The target is a phosphatidylinositol kinase from Clostridiaceae, or possibly one domain of it. Its site is a surface of beta strands, against which a 65-residue minibinder lays its first and third helices.

Target sequence: MMIERTKTIMKNINIKKLTDTKLKSTNNKKVEEHVHTGVYEGERKDGKIHGYGIYTYTNGTKYVGYWKENTMHGEGTLTWANGEKYIGNWKDDEKHGYGIYTWPDGESYVGNWENDLKTGHGIYSWSNGDTYAGDWLEDNCHGYGIETLNNGDKYIGEWKNNMKNGKGMHISSSGEVFIGEFVDNKKL

Starting binder: DKDEEKEIIQIIIKILKRFSDDPDIAEIVDEVESEIDDNDNDDMDEEDLEEMIKILASLLERIFR

A model of the two together, with the target as the first chain:
């Protein structure tokens, strides 16, 4: 009875801390178009924004890159007024393909994007020096990956919904190694 | 447990393939993958598998440095 309650408490504590506070949300173009107007300088085709050009919003948000029929498409850089930045590929106004997203505090994501979401393979770097390199599905750490904490602790293994889940290996900063099953960030 | 160790080896291999274009690493990965996929290869004990894990983990650390 006490053992089962203790297991429940430990599981709940770890899940909340890891999933809710660690990954930042990313910005997108639709938020800027809803709130702000802009000025375009660049190429056009058949009256539409097309080819290379610069779109500058009144709040200072700025896109520099390629366009297709009034949408950001191909290579381009969007710098938001708050200092967030995306350098990479676009498809129909959405982050797509390979791209680099940076936050003003030095946090970053380098990898694949689809429909404005982190996907495929990518490296997320936190401002404190922690990293995750692995698979992504719809903005979540997923599949296989390695987490390295700034204190030297490492996890190599399976991930689901931003949590260590499945088979994995934990290496502590002191060199202790555990190989086994993880459920929601906890060793079984 | 040999099954757990083989599963970790396969996970490390998948990560190495996703994040490295180094041909020397690719050659090591291919050799290891061939050895652990052979159902008739009973020559590897747990100590051999642990040593293989250490080598592969060392490669991971070099890639992400």
């Amino acid at each position: 009875m006490m053992i089962e309650r203790t297991k429940t408490i430990m599981k709940n504590i770890n899940i909340k801390k890891l999933t809710d506070t660690k990954l930042k949300s990313t910005n997108n173009k639709k938020v800027e178009e809803h709130v702000h107007t802009g000025v375009y300088e660049g190429e056009r085709k058949d009256g539409k924004i097309h080819g290379y050009g610069i779109y500058t919003y009144t709040n200072g948000t700025k896109y520099v890159g390629y366009w297709k029929e009034n949408t950001m498409h191909g290579e381009g850089t969007l710098t938001w007024a708050n200092g967030e930045k995306y350098i990479g590929n676009w498809k129909d106004d959405e982050k797509h393909g390979y791209g680099i997203y940076t936050w003003p505090d030095g946090e970053s994501y380098v990898g694949n994007w689809e429909n404005d979401l982190k996907t495929g393979h990518g490296i997320y770097s936190w401002s404190n020096g922690d990293t995750y390199a692995g698979d992504w599905l719809e903005d979540n750490c997923h599949g296989y990956g390695i987490e390295t904490l700034n204190n030297g602790d490492k996890y190599i293994g399976e991930w689901k919904n931003n949590m260590k889940n499945g088979k994995g290996m934990h290496i502590s900063s002191s060199g202790e190694v555990f190989i086994g099953e993880f459920v929601d960030n906890k060793k079984l | 447990d040999k099954d757990e160790e083989k599963e970790i080896i396969q996970i490390i291999i998948k990560i190495l393939k996703r994040f490295s274009d180094d041909p020397d690493i690719a050659e090591i990965v291919d050799e290891v993958e061939s050895e652990i996929d052979d159902n008739d290869n009973d020559d590897m004990d747990e100590e051999d598998l642990e040593e293989m894990i250490k080598i592969l983990a060392s490669l991971l650390e070099r890639i992400f440095r």

Every structure and outcome here is a computed prediction, and none has been checked by experiment. Each trial makes one or more replacements in the parent sequence, meaning the best design so far. Residues numbered above 120 are the target's, and all the others named are the binder's.

The binder's I8, in helix 1, rests against the target's G168, M169 and I179. Is I8Y bad news for binding? Yes, predicted binding suffers badly. The variant has no reliable bound pose, so the reason is a guess: a long, rigid tyrosine may not fit where isoleucine does.

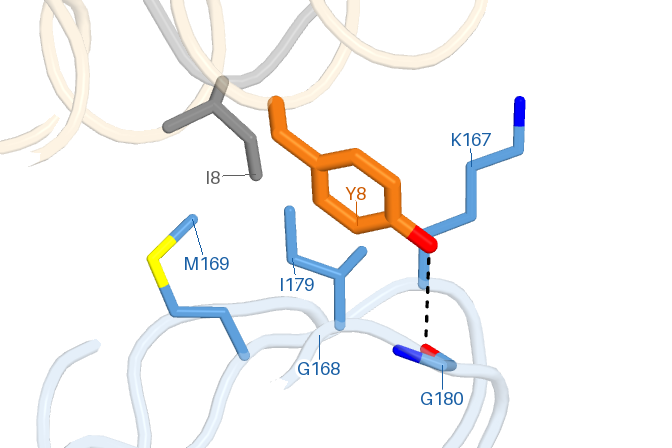
I8Y near the target's G168, M169 and I179, with the old side chain in gray, the new one in orange and target residues in blue. These views use one predicted model apiece and draw its polar contacts as dashes; the text follows the consensus of the predictions, so the two can differ.

I15 lies on the target's Y144 and G145, R18 touches H121 and forms a salt bridge with D135, and E61, in helix 3, meets K154. Would I15V, R18F and E61D together help or hurt the interaction? They are predicted to hurt. The binder cannot be placed with confidence. Losing the salt bridge or shortening the other side chains could each contribute.

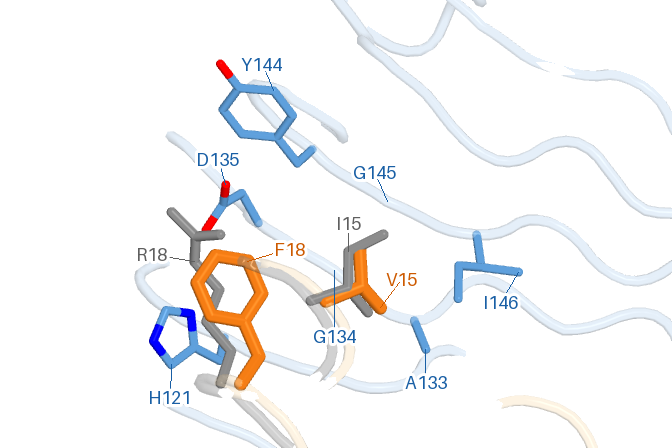
R18F and I15V beside the target's H121, D135, Y144 and G145.

In helix 1, E7 pairs with the target's K167, K14 leans on Y144, and F19 covers H121, G122, I123, A133 and G134. Would E7L, K14M and F19E be a step backward? Yes, modelled binding worsens sharply, and no dependable pose emerges. A carboxylate on the largely nonpolar patch under F19 is probably costly, though the lost charge pair with K167 may matter too.

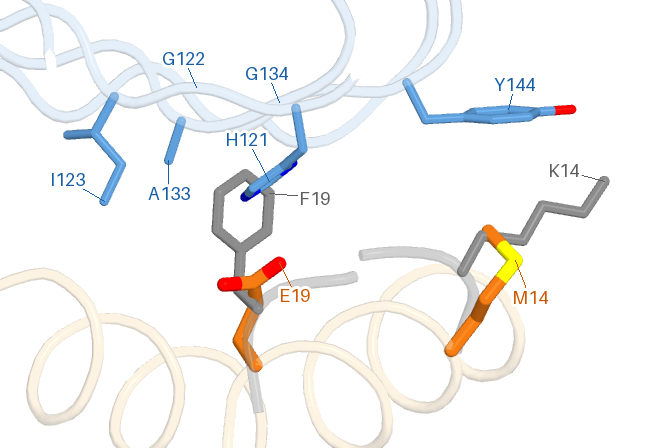
F19E and K14M with the target's H121, I123, A133 and Y144.

F19L alone puts a smaller hydrophobic side chain on that same patch. Is this variant worse at binding than the parent sequence? Yes, far worse in the prediction, with no trustworthy pose to inspect. The target's G122 and G134 have no side chains, and they probably leave a flat floor that a ring covers better than a branched leucine can.

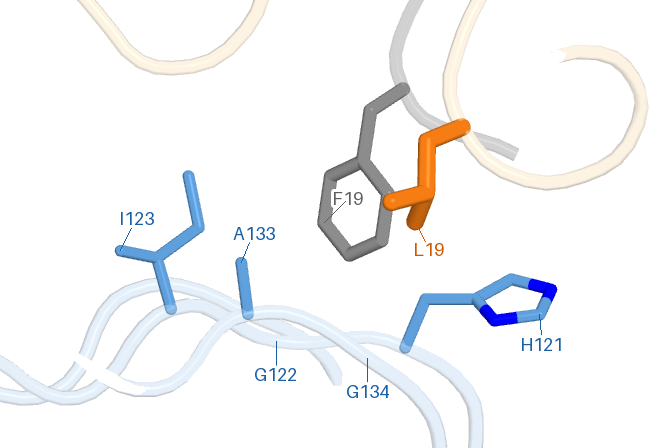
F19L over the target's H121, G122, I123, A133 and G134.

I11 sits against the target's Y144, G157 and K167, while R18 pairs with D135 and E61 touches K154. With I11R, R18M and E61G, would the binder lose its grip? Yes, its computed grip loosens greatly, and its placement becomes uncertain. Arginine would bring positive charge near K167, methionine cannot keep the salt bridge, and glycine tends to destabilize helices. Any of these could be responsible.

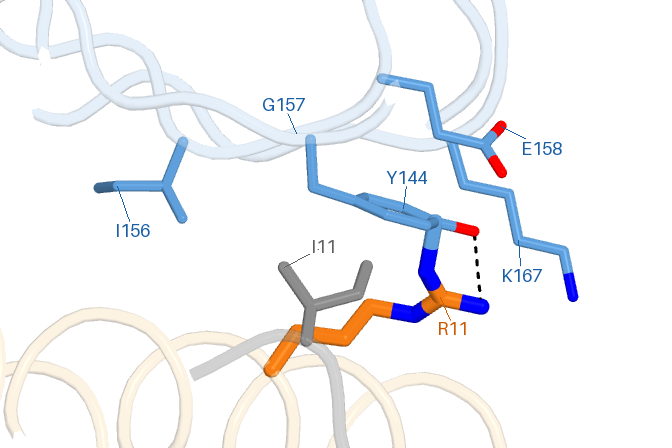
I11R among the target's Y144, G157, E158 and K167.

F19N swaps the ring lying across the target's G122, I123 and neighbors for a small amide. How would it change the binder's engagement? It greatly weakens predicted engagement, leaving no convincing pose. Asparagine is likely too short to cover the patch and too polar to be buried there comfortably.

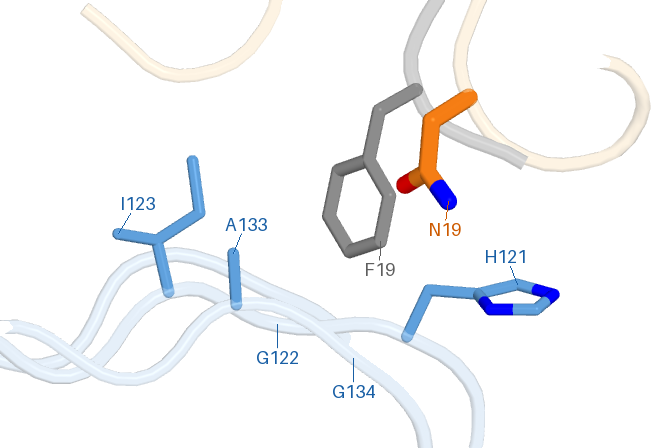
F19N facing the target's H121, G122, I123, A133 and G134.

E4, near the start of helix 1, only grazes the target's I179 and G180. Is E4D bad news for binding? No, it's good news: predicted binding rises substantially. D4 settles against the target's K167 and forms a salt bridge with it, and the binder's I8 now touches K167 too. Aspartate is one methylene shorter than glutamate, which seems to hold the charge where the lysine can meet it. The gain comes even though the binder's E7 ends up near the target's similarly charged E158. E4D joins the parent sequence.

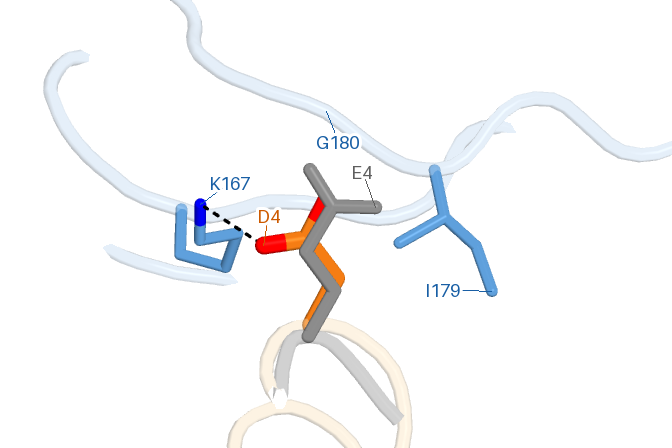
E4D with the target's K167, I179 and G180.

In this parent sequence, I11 contacts the target's Y144 and G157, I12 brushes I156 and M169, and L60 lies on I146 and I156. Would I11T, I12F and L60D help or hurt? They hurt modelled binding severely, and no reliable pose remains. Burying aspartate against isoleucines is a plausible cause, but a more polar position 11 and a bulkier position 12 may share the blame.

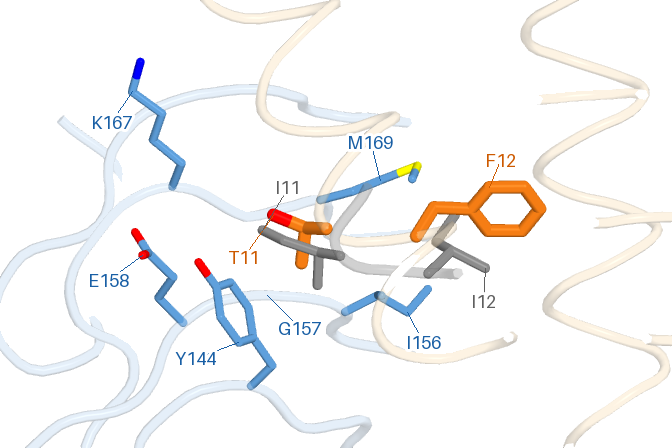
I11T and I12F near the target's Y144, I156, G157 and M169.

I8 nestles among the target's K167, G168, M169 and I179, K14 rests on Y144, and F19 still covers the patch around I123. Would I8V, K14E and F19T set this binder back? Yes, a long way by prediction, with no clear bound arrangement. Given the single replacements at position 19, losing the ring could be explanation enough, so we learn little about I8V or K14E.

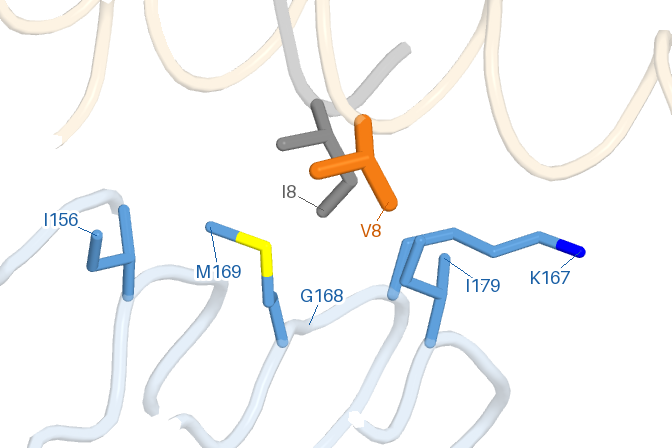
I8V beside the target's K167, G168, M169 and I179.

E7 touches the target's K167 but sits close to E158. In helix 3, I53 rests on M169 and A57 has no lasting contact. Is a variant with E7D, I53L and A57V worse at binding than the parent sequence? No, it is predicted to be better. D7 forms a salt bridge with K167, L53 stays on M169, V57 reaches I171, and the binder's I12 settles onto I156. Better charge placement and extra nonpolar contact may both help, though no single replacement can take the credit. All three join E4D in the parent sequence.

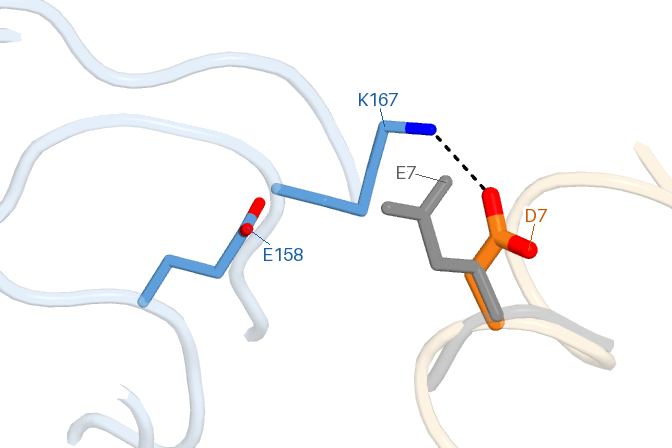
E7D with the target's E158 and K167.

I11G removes the side chain that lies on the target's Y144 and G157. Would this variant lose its grip? Yes, the modelled grip loosens a great deal. G11 only skims Y144. Although I15 picks up I146, K14 loses its packing on Y144, R18 on D135, and L60 on I156. The gap, perhaps along with a more flexible helix, appears to unsettle the interface well beyond position 11.

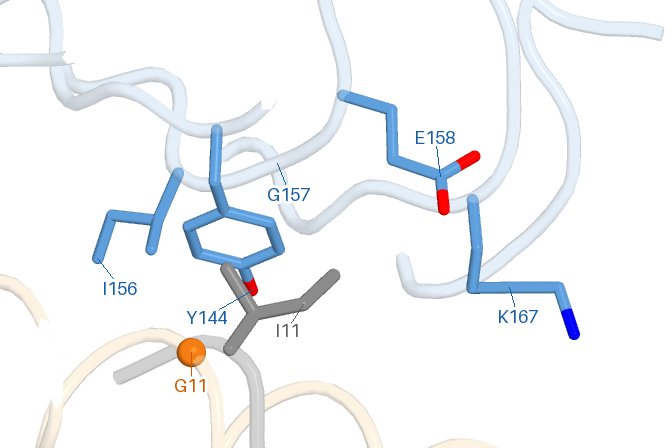
I11G next to the target's Y144, I156 and G157.

I15 contacts the target's Y144 and G145, V57 touches I171, and E61 now has a salt bridge to K154. How would I15V, V57F and E61Y change engagement? They weaken computed engagement drastically, and the variant's own pose is unreliable. Crowding at position 57, the lost salt bridge and thinner packing at position 15 are all candidates.

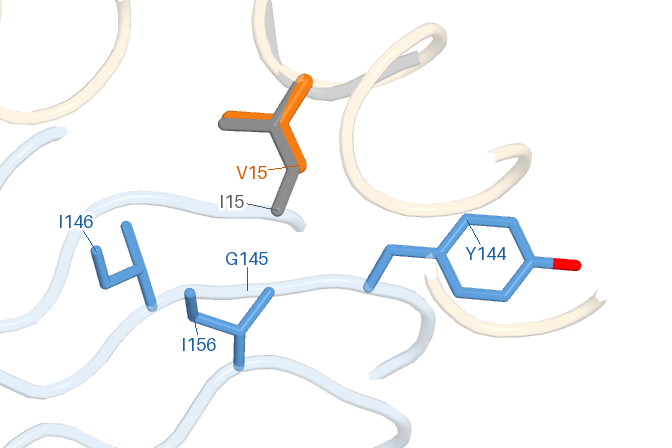
I15V near the target's Y144, G145 and I146, with the variant laid onto the parent sequence's pose.

F64, at the end of helix 3, lies against the target's I123, A133 and I146. Is F64Q bad news for binding? Yes, predicted binding suffers. Q64 makes hydrogen bonds to the target's T131 and T148, but these apparently do not repay the loss of nonpolar packing, perhaps because water can already satisfy those threonines.

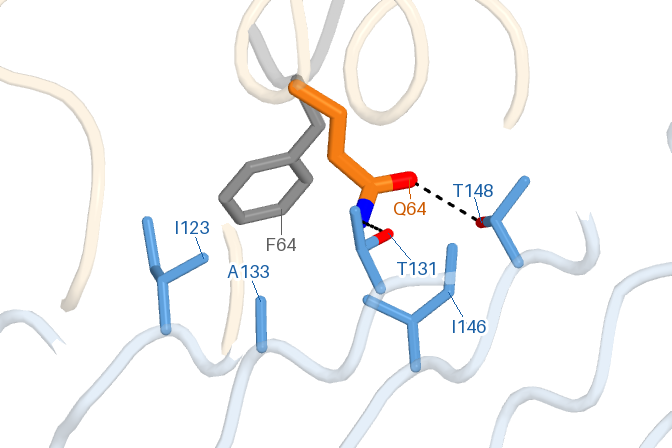
F64Q among the target's I123, T131, A133, I146 and T148.

F19M offers a flexible, nonpolar substitute for the ring spanning the target's H121, G122, I123, A133 and G134. Would it help or hurt? It hurts predicted binding a great deal. M19 keeps H121 and I123 but gives up G122, A133 and G134. Elsewhere, K14 gains a hydrogen bond to Y144, while R18 stops packing against D135. As with leucine, being hydrophobic seems insufficient without the breadth of a flat ring.

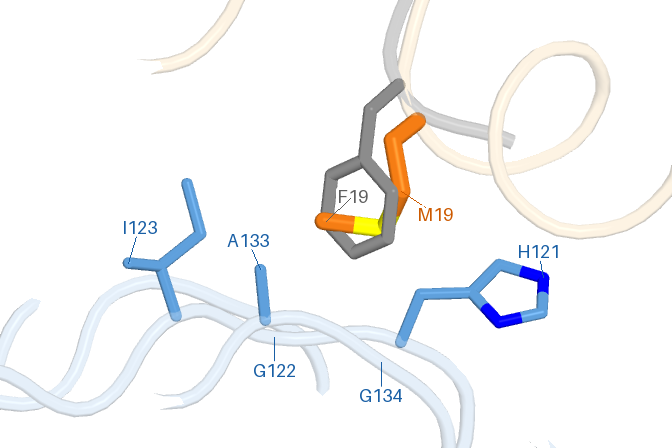
F19M over the target's H121, G122, I123, A133 and G134.

I15L moves the branch point of the side chain resting on the target's Y144 and G145. Would it be a step backward? No, in the prediction it is more like standing still. L15 keeps those contacts and adds I146, while the packing of R18 on D135 and of L60 on I156 slips. Gains and losses may simply cancel, and the parent sequence keeps I15.

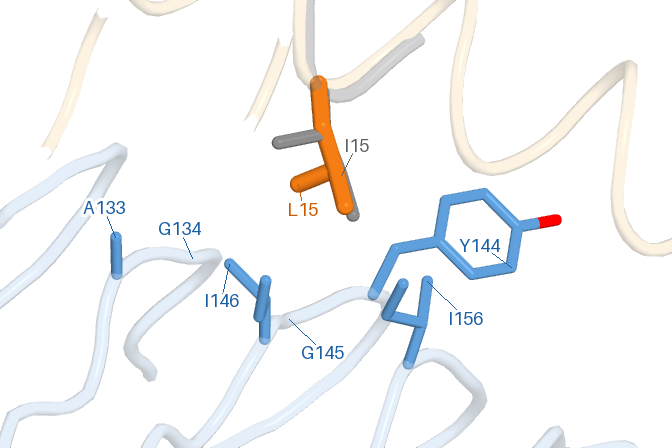
I15L against the target's Y144, G145 and I146.

While I15 touches the target's Y144 and G145, E50 and L59 in helix 3 make no consistent contact. Is a variant with I15L, E50M and L59I worse at binding than the parent sequence? No, they are predicted to be comparable. L15 again adds I146, M50 grazes V177 and I179, and I59 stays off the interface. The target's I156 trades contact with L60 for contact with V57. There seems to be little net gain in packing, and none of these replacements is kept.

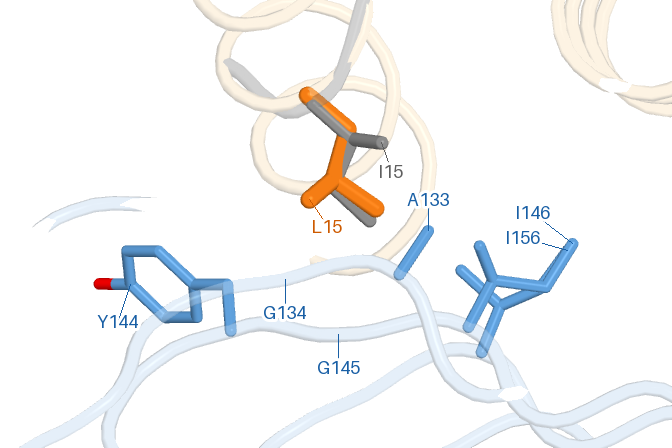
I15L in the triple variant, with the target's Y144, G145, I146 and I156.

I15 sits on the target's Y144 and G145, R18 meets H121 and pairs with D135, and V57 touches I171. With I15H, R18F and V57L, would the binder lose its grip? Yes, its grip is expected to loosen markedly, and no credible pose is found. A polar histidine in a nonpolar spot and the missing salt bridge are likely contributors, though a larger residue at position 57 cannot be ruled out.

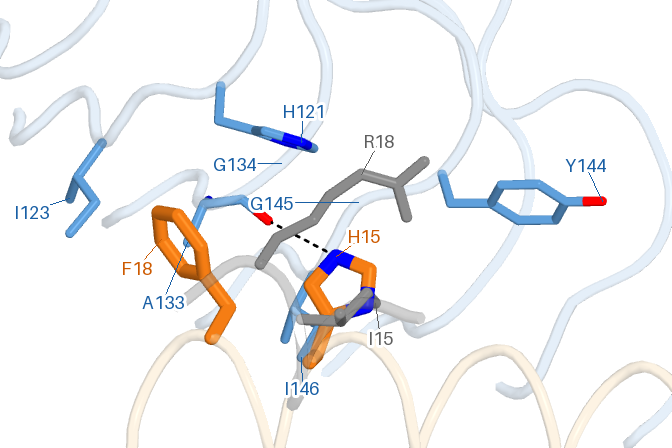
I15H and R18F near the target's H121, D135, Y144 and G145.

I63, in helix 3, has no sustained contact with the target. How would I63V change engagement? It leaves predicted engagement about the same. V63 also stays clear of the target, which probably explains the tolerance. R18 loses its packing on the target's D135, for no reason the contacts reveal. The parent sequence keeps I63.

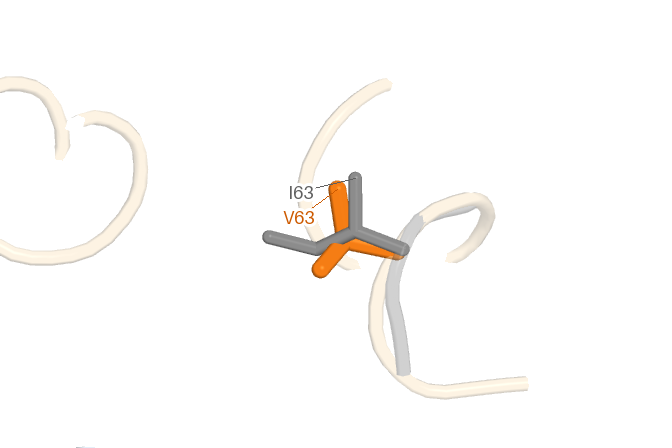
I63V, with no target residue close enough to be drawn.

The best design overall carries E4D, E7D, I53L and A57V. It has a confidently modelled interface and is predicted to bind far better than the starting binder.

Final binder: DKDDEKDIIQIIIKILKRFSDDPDIAEIVDEVESEIDDNDNDDMDEEDLEEMLKILVSLLERIFR

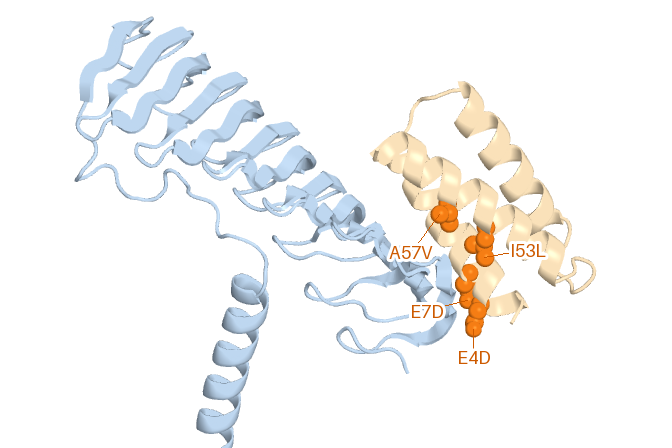
The final complex, with the target in pale blue, the binder in pale orange and the side chains that differ from the start as orange spheres.

So what does this target want from a binder? The predictions favor short acidic side chains near the target's K167. Aspartate at binder position 4 is the clearest gain, and aspartate at position 7 belongs to a favorable combination. The best design also keeps salt bridges from R18 to the target's D135 and from E61 to K154, though neither position is changed on its own.

Across the strands, the predictions favor nonpolar side chains of matching shape. In helix 1, that means phenylalanine at 19 over the target's G122 and G134, isoleucine at 8 and 11, and isoleucine or leucine at 15, with I12 and K14 packing alongside. Helix 3 adds F64 against the target's I123, A133 and I146, with L53, V57 and L60 covering the nearby methionine and isoleucines.

They argue against tyrosine at 8, glycine at 11, glutamine at 64, and trading the ring at 19 for a charged, polar or even aliphatic side chain. A new hydrogen bond or an extra contact is no guarantee of better predicted binding when existing packing is lost along the way.